# Reshaping a nanobody against a DUF429 protein

The target was a DUF429 domain-containing protein from Microbacteriaceae, and the sequence used may cover just one domain. The site comprised short strand segments, the loop joining them, and a separate loop from earlier in the chain.

Target sequence: MIDDDSAALHGQVRAWAEGSNPLAAAVELLIRSGLVYAGAPWVKTDHAWQTSAVDFDRLGYENGALSGGEQRVARIASSLGQGVPVDLREDVAGLDLEHTRLVLAAVAHAAGLGEPGTTIQTIDGVPTIVPRDALASWPNE

Starting nanobody: EVQLVESGGGLVQTGDSLRLSCAASGSGFERSTVAWFRQAPGKQRELVARVSNLGRTVYADFAKVRFTISRDTAKQTVYLQMSSLRPEDTAVYYCAVMIDMISYWGQGTQVTVSS

Numbering runs sequentially along each chain and follows no antibody scheme. All structures and binding outcomes here were computed, with no affinity measurements behind them.

On the target, the strands contributed K44 to D46 and Q50 to A53, with A48 and W49 between them, while the other loop supplied E18 and G19. The starting nanobody met W49 with CDR1, CDR2, CDR3 and framework residues. CDR2 also reached E18, and CDR3 lay against the strands. All changes below were in the binder.

## 1. L54D + V58D

In CDR2, L54 rested against the target's E18 and V58 grazed its Q50. Predicted affinity was lower than for the starting design.

Neither aspartate held a steady contact. The binder's L47 and R50 also lost their contacts with Q50, although its M101 gained one with the target's T45. Placing negative charge near E18 was plausibly unfavorable, but either change could have been responsible.

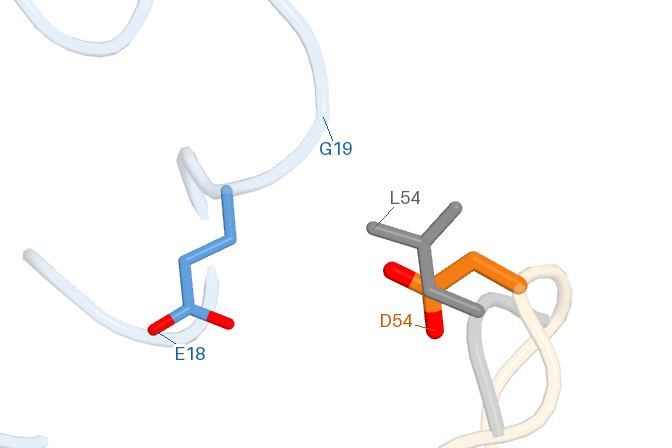
The binder's L54D near target E18 and G19, with the old side chain gray, the new one orange and target residues blue. Each close-up shows one of several predicted models, with close polar atoms joined by dashes; the text follows the consensus of the predictions, so the two can differ.

## 2. V34I + R50W

V34 in CDR1 only brushed the target's W49, whereas R50 in CDR2 hydrogen-bonded to the backbone of both W49 and Q50. This design underperformed the start in silico.

I34 remained peripheral. W50 lay against W49 and kept that backbone bond, but lost the one to Q50, while the binder's R56 picked up the target's A15. Extra aromatic contact may have been a poor exchange for the missing bond.

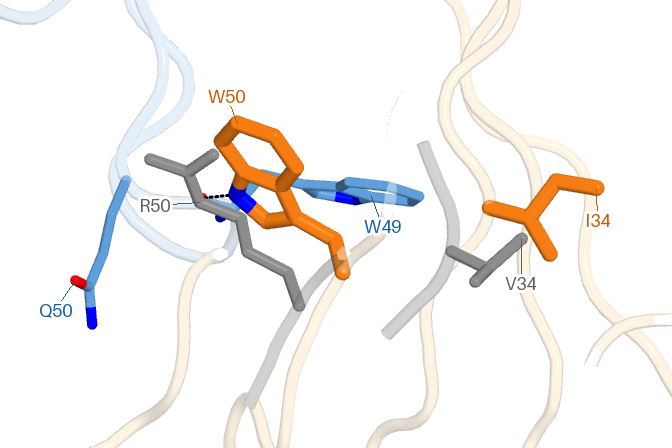
R50W and V34I beside the target's W49 and Q50.

## 3. A35V + R56K + V97T

A35 in CDR1 sat against the target's W49, R56 in CDR2 formed a salt bridge with its E18, and V97 in CDR3 skimmed W49. The combination was predicted to be severely damaging.

No reliable binding arrangement emerged, leaving no new contacts to inspect. Lysine retained the positive charge, so crowding of W49 by the branched V35 was a reasonable, though unproven, suspect.

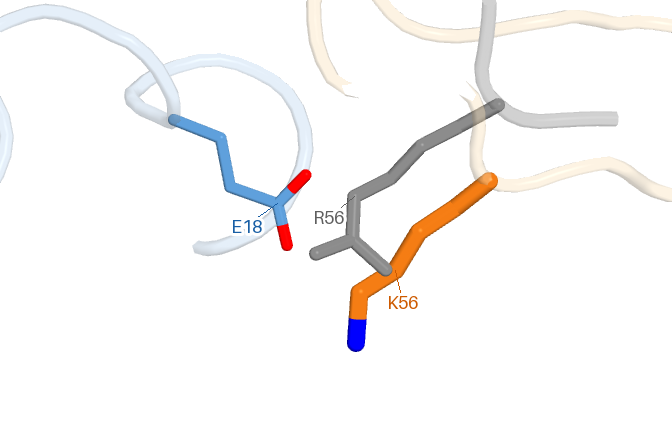
R56K next to the target's E18.

## 4. T33N + R56K + S103G

T33 in CDR1 touched the target's W49, S103 in CDR3 hydrogen-bonded to it, and R56 paired with E18. The predicted effect was strongly negative.

The nanobody could not be placed with confidence. Glycine removed the bonding hydroxyl and asparagine removed threonine's methyl group, which together may have loosened the hold on W49. The lysine's share remained unknown.

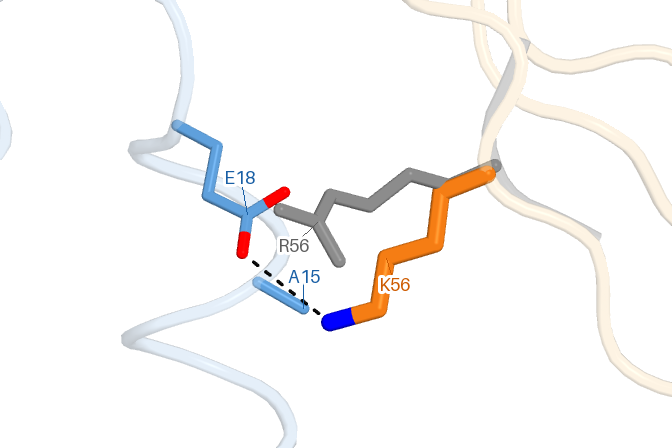
R56K with the target's A15 and E18.

## 5. A35W + R56F

Aromatic residues replaced A35, which adjoined the target's W49, and R56, the partner of its E18. They were predicted to impair binding greatly.

The modelled complex was too uncertain to interpret. A tryptophan probably could not fit where an alanine had met W49, and phenylalanine offered no polar group to E18.

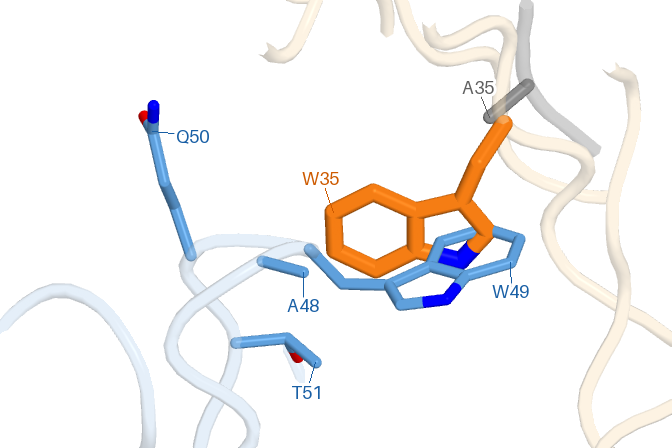
A35W laid onto the earlier design's pose, with target A48, W49, Q50 and T51.

## 6. A35T + V58D + S103D

A35 and S103 both contacted the target's W49, while V58 lay at the fringe of its Q50. Predicted affinity fell far below that of the start.

There was no trustworthy pose. Threonine added branching at position 35, as valine had, and D103 may have brought negative charge too close to the target's D46.

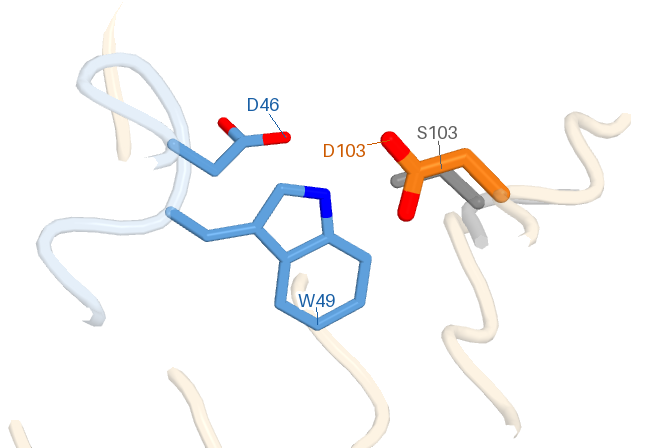
S103D superimposed on the earlier design's pose, near target D46 and W49.

## 7. T33N + R56Q + S103L

T33 leaned on the target's W49, S103 hydrogen-bonded to it, and R56 made the salt bridge to E18. In silico, the variant underperformed by a wide margin.

Its position on the target was unresolved. Leucine has no side-chain group to replace serine's bond, so this design, like design 4, may have disturbed W49 at both positions 33 and 103.

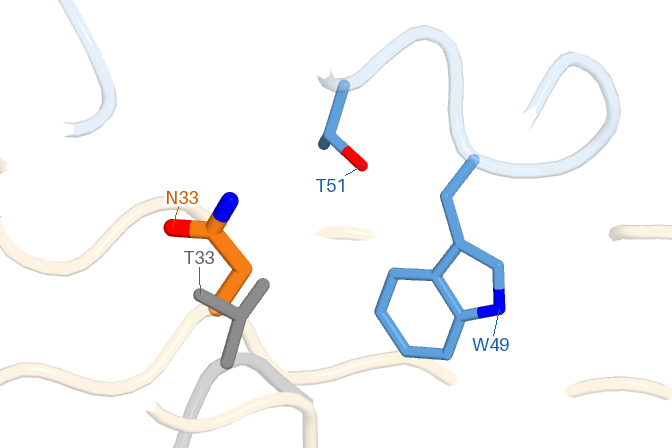
T33N beside the target's W49 and T51.

## 8. M98Q + M101F

Both methionines were in CDR3, where M98 touched the target's D46, W49 and T51, and M101 touched its K44, T51 and A53. The pair was predicted to improve binding and became the best design so far.

Q98 stayed against W49 and formed hydrogen bonds with D46 and T51. F101 spread across both strands, adding T45, D46 and S52 to the methionine's contacts, and the binder's R50 now nestled against W49 and T51. The amide probably suited its polar neighbors, while the flat ring covered more of the strand surface. Their separate contributions were not established.

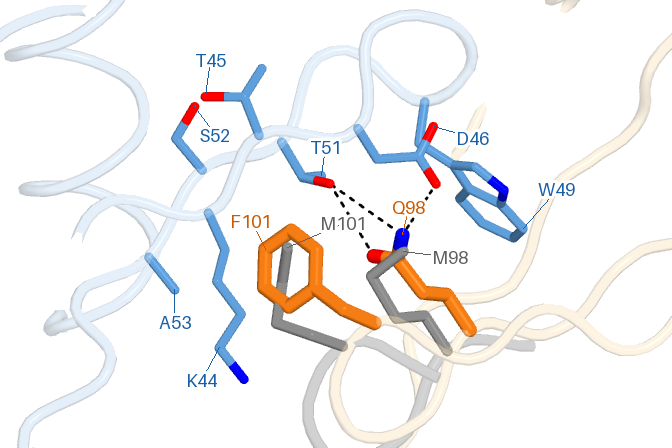
M101F and M98Q against target K44 to D46, W49 and T51 to A53.

## 9. T33D + A35V

With Q98 and F101 carried forward, these changes replaced CDR1 residues that both bordered the target's W49. Predicted affinity was much lower than for design 8.

No dependable complex was obtained. A carboxylate is costly to bury against an indole ring, and valine may again have taken space that W49 needed.

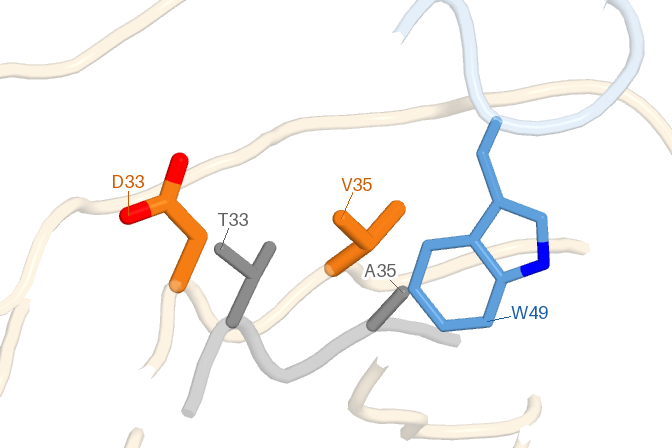
A35V and T33D around the target's W49.

## 10. R50N + F101W + S103Y

R50 bonded to the target's backbone at W49 and Q50, F101 covered the strands, and S103 bonded to W49. Relative to design 8, the predicted effect was negative.

W101 touched the same residues as phenylalanine, and N50 kept only the W49 backbone bond. Y103 contacted W49 and D46 and hydrogen-bonded to the latter, while the binder's Q98 lost its own bond to D46. The binder's V58 gained contact with Q50. Tyrosine may simply have displaced an existing interaction, and asparagine was perhaps too short to bridge the backbone.

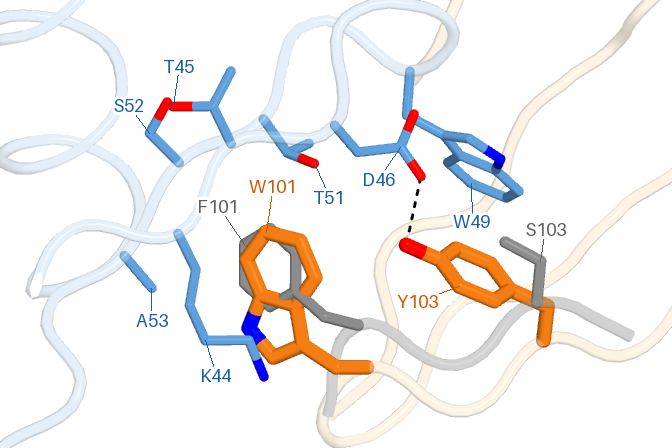
F101W and S103Y with target K44 to D46, W49 and T51 to A53.

## 11. R50D + Q98S + F101L

R50 held the target's W49 and Q50 backbone, Q98 bonded to its D46 and T51, and F101 spanned its strands. Replacing them together was predicted to be highly damaging.

The calculation settled on no credible pose. Aspartate normally cannot donate side-chain hydrogen bonds, serine has less reach than glutamine, and leucine offers less surface than phenylalanine, so several contacts may have weakened at once.

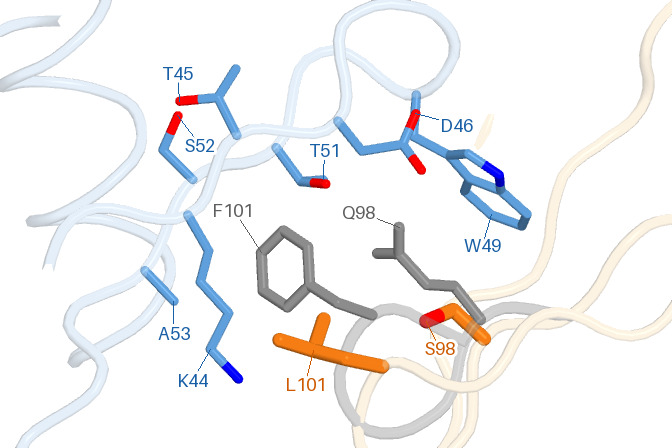
F101L and Q98S laid onto the earlier design's pose, with target K44 to D46, W49 and T51 to A53.

## 12. R50G + F101I

The residues replaced were R50, bonded to the target's W49 and Q50 backbone, and F101, lying across its strands. This variant heavily underperformed design 8 in silico.

Its docking was uncertain. Glycine left no side chain to reach the target's loop, and isoleucine was probably a poor substitute for a broad ring.

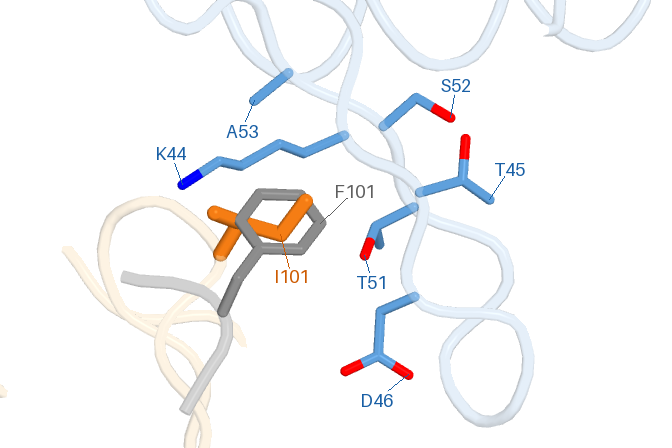
F101I by the target's K44 to D46 and T51 to A53.

## 13. R50S + F101L

Serine replaced R50 at the target's W49 and Q50 backbone, and leucine replaced F101 on the strands. The changes were predicted to impair binding relative to design 8.

S50 made no lasting contact, and L101 retained only the target's K44 and A53. Both side chains appeared too small to do the work of their predecessors. The milder loss than in design 11, which also carried L101, implicated D50, S98 or both in that earlier result.

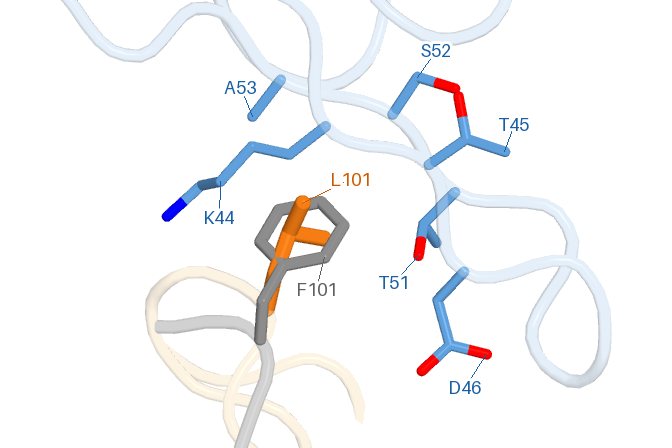
F101L facing the target's K44 to D46 and T51 to A53.

## 14. V34A + R50K + R56T

V34 made glancing contact with the target's W49. R50 bonded to the W49 and Q50 backbone and rested on W49 and T51, and R56 was salt-bridged to E18. Predicted affinity was higher than for design 8, making this the best design so far.

K50 preserved both backbone bonds, presumably because lysine is also a long, positively charged donor, though it lost arginine's additional packing. A34 stayed marginal, and T56 only grazed E18. The contacts did not explain the gain, but the salt bridge was evidently dispensable in this combination.

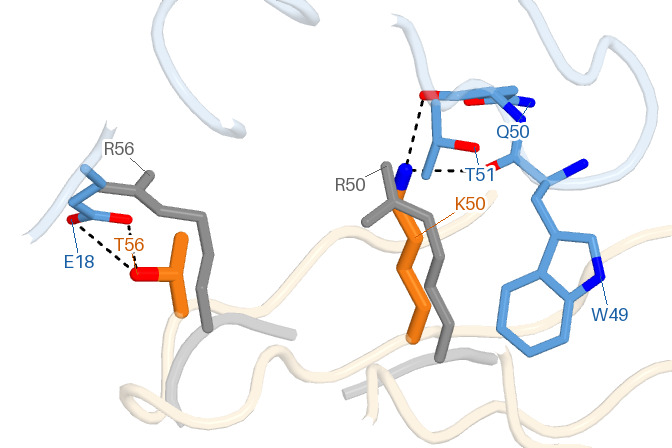
R50K and R56T with the target's E18, W49, Q50 and T51.

## 15. T33L + S52N

On the design 14 background, T33 touched the target's W49, while S52 in CDR2 had no consistent partner. The pair was predicted to be advantageous and was kept in the new best design so far.

L33 lay against W49, and N52 hydrogen-bonded to the target's E18, as the binder's T56 now did too. Leucine plausibly suited the indole better than threonine, or the asparagine and aspartate tried earlier, while N52 could reach a carboxylate that serine had missed. Either change might have supplied the gain.

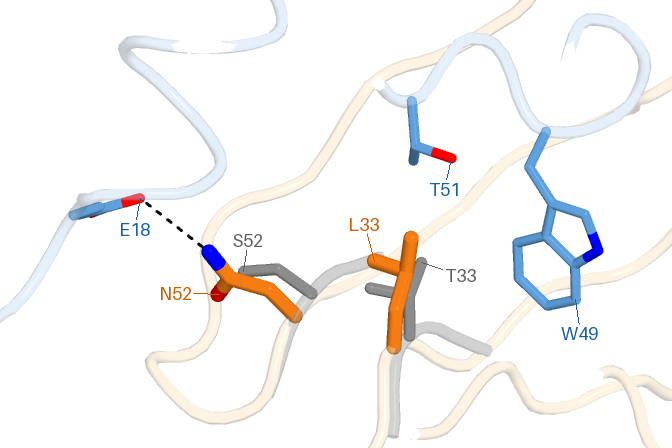
T33L and S52N with the target's E18, W49 and T51.

## 16. A35V + T56Y + Q98M

A35 abutted the target's W49, T56 bonded to its E18, and Q98 bonded to D46 and T51 while touching W49. Against design 15, the predicted effect was sharply negative.

No convincing pose was found. Methionine gave up the amide's hydrogen bonds, and tyrosine may have been too bulky near E18. Since the starting design had docked with M98, suspicion fell more on the other changes, particularly the recurring A35V.

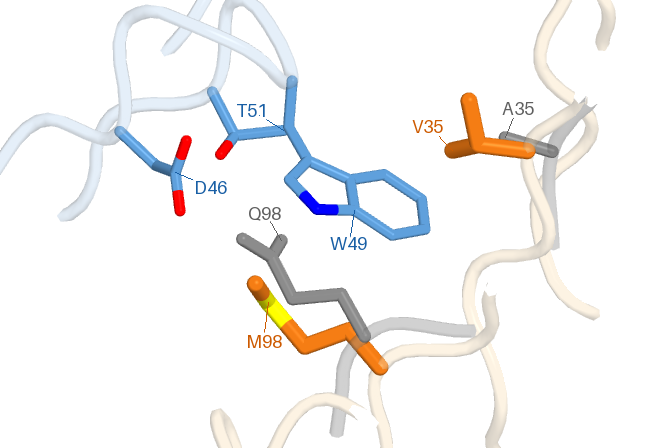
Q98M and A35V overlaid on the earlier design's pose, with target D46, W49 and T51.

## 17. A34L + S103R

A34 was at the edge of the target's W49, and S103 hydrogen-bonded to that residue. The variant underperformed design 15 in silico.

L34 had no persistent target contact. R103 formed a salt bridge with the target's D46 and lay against W49, but the serine's hydrogen bond was gone. As with tyrosine, reaching D46 may not have repaid that loss, although leucine could also have disturbed CDR1.

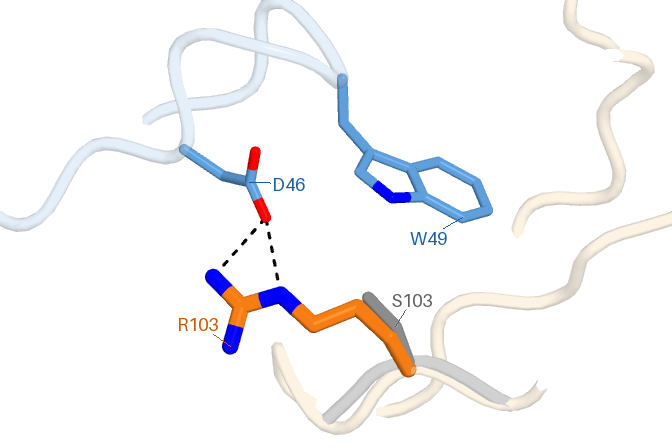
S103R near the target's D46 and W49.

## What this target wants from a binder

Design 15 was the best overall, combining T33L + V34A + R50K + S52N + R56T + M98Q + M101F. Its interface was modelled with confidence, and its predicted binding was far better than that of the start.

Final nanobody: EVQLVESGGGLVQTGDSLRLSCAASGSGFERSLAAWFRQAPGKQRELVAKVNNLGTTVYADFAKVRFTISRDTAKQTVYLQMSSLRPEDTAVYYCAVQIDFISYWGQGTQVTVSS

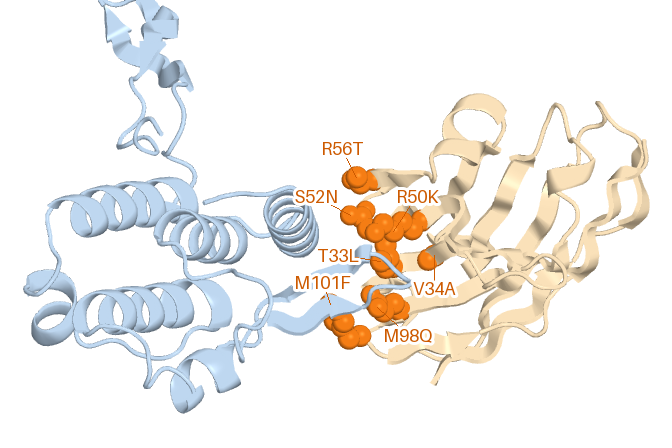
The final complex, with the target pale blue, the binder pale orange and side chains that differ from the start as orange spheres.

The predictions favored a close, largely nonpolar enclosure for the target's W49, built from the binder's L33, A35, F37 and A96, with a small hydrogen-bonding serine at 103. They also favored a long, positive donor at binder position 50 for the W49 and Q50 backbone, with L47 alongside Q50. On the strands, the preferred pairing was glutamine at 98, bonding to the target's D46 and T51, and a flat phenylalanine at 101. Around the target's E18, the neutral donors N52 and T56, together with L54, sufficed without a salt bridge.

The predictions argued against anything larger than alanine at binder position 35, asparagine or aspartate at 33, short side chains at 50, leucine or isoleucine at 101, and replacing S103. Added aspartates and aromatic residues at 56 also appeared only in designs with lower predicted affinity. Because every design combined several changes, these preferences remain inferences from recurring patterns.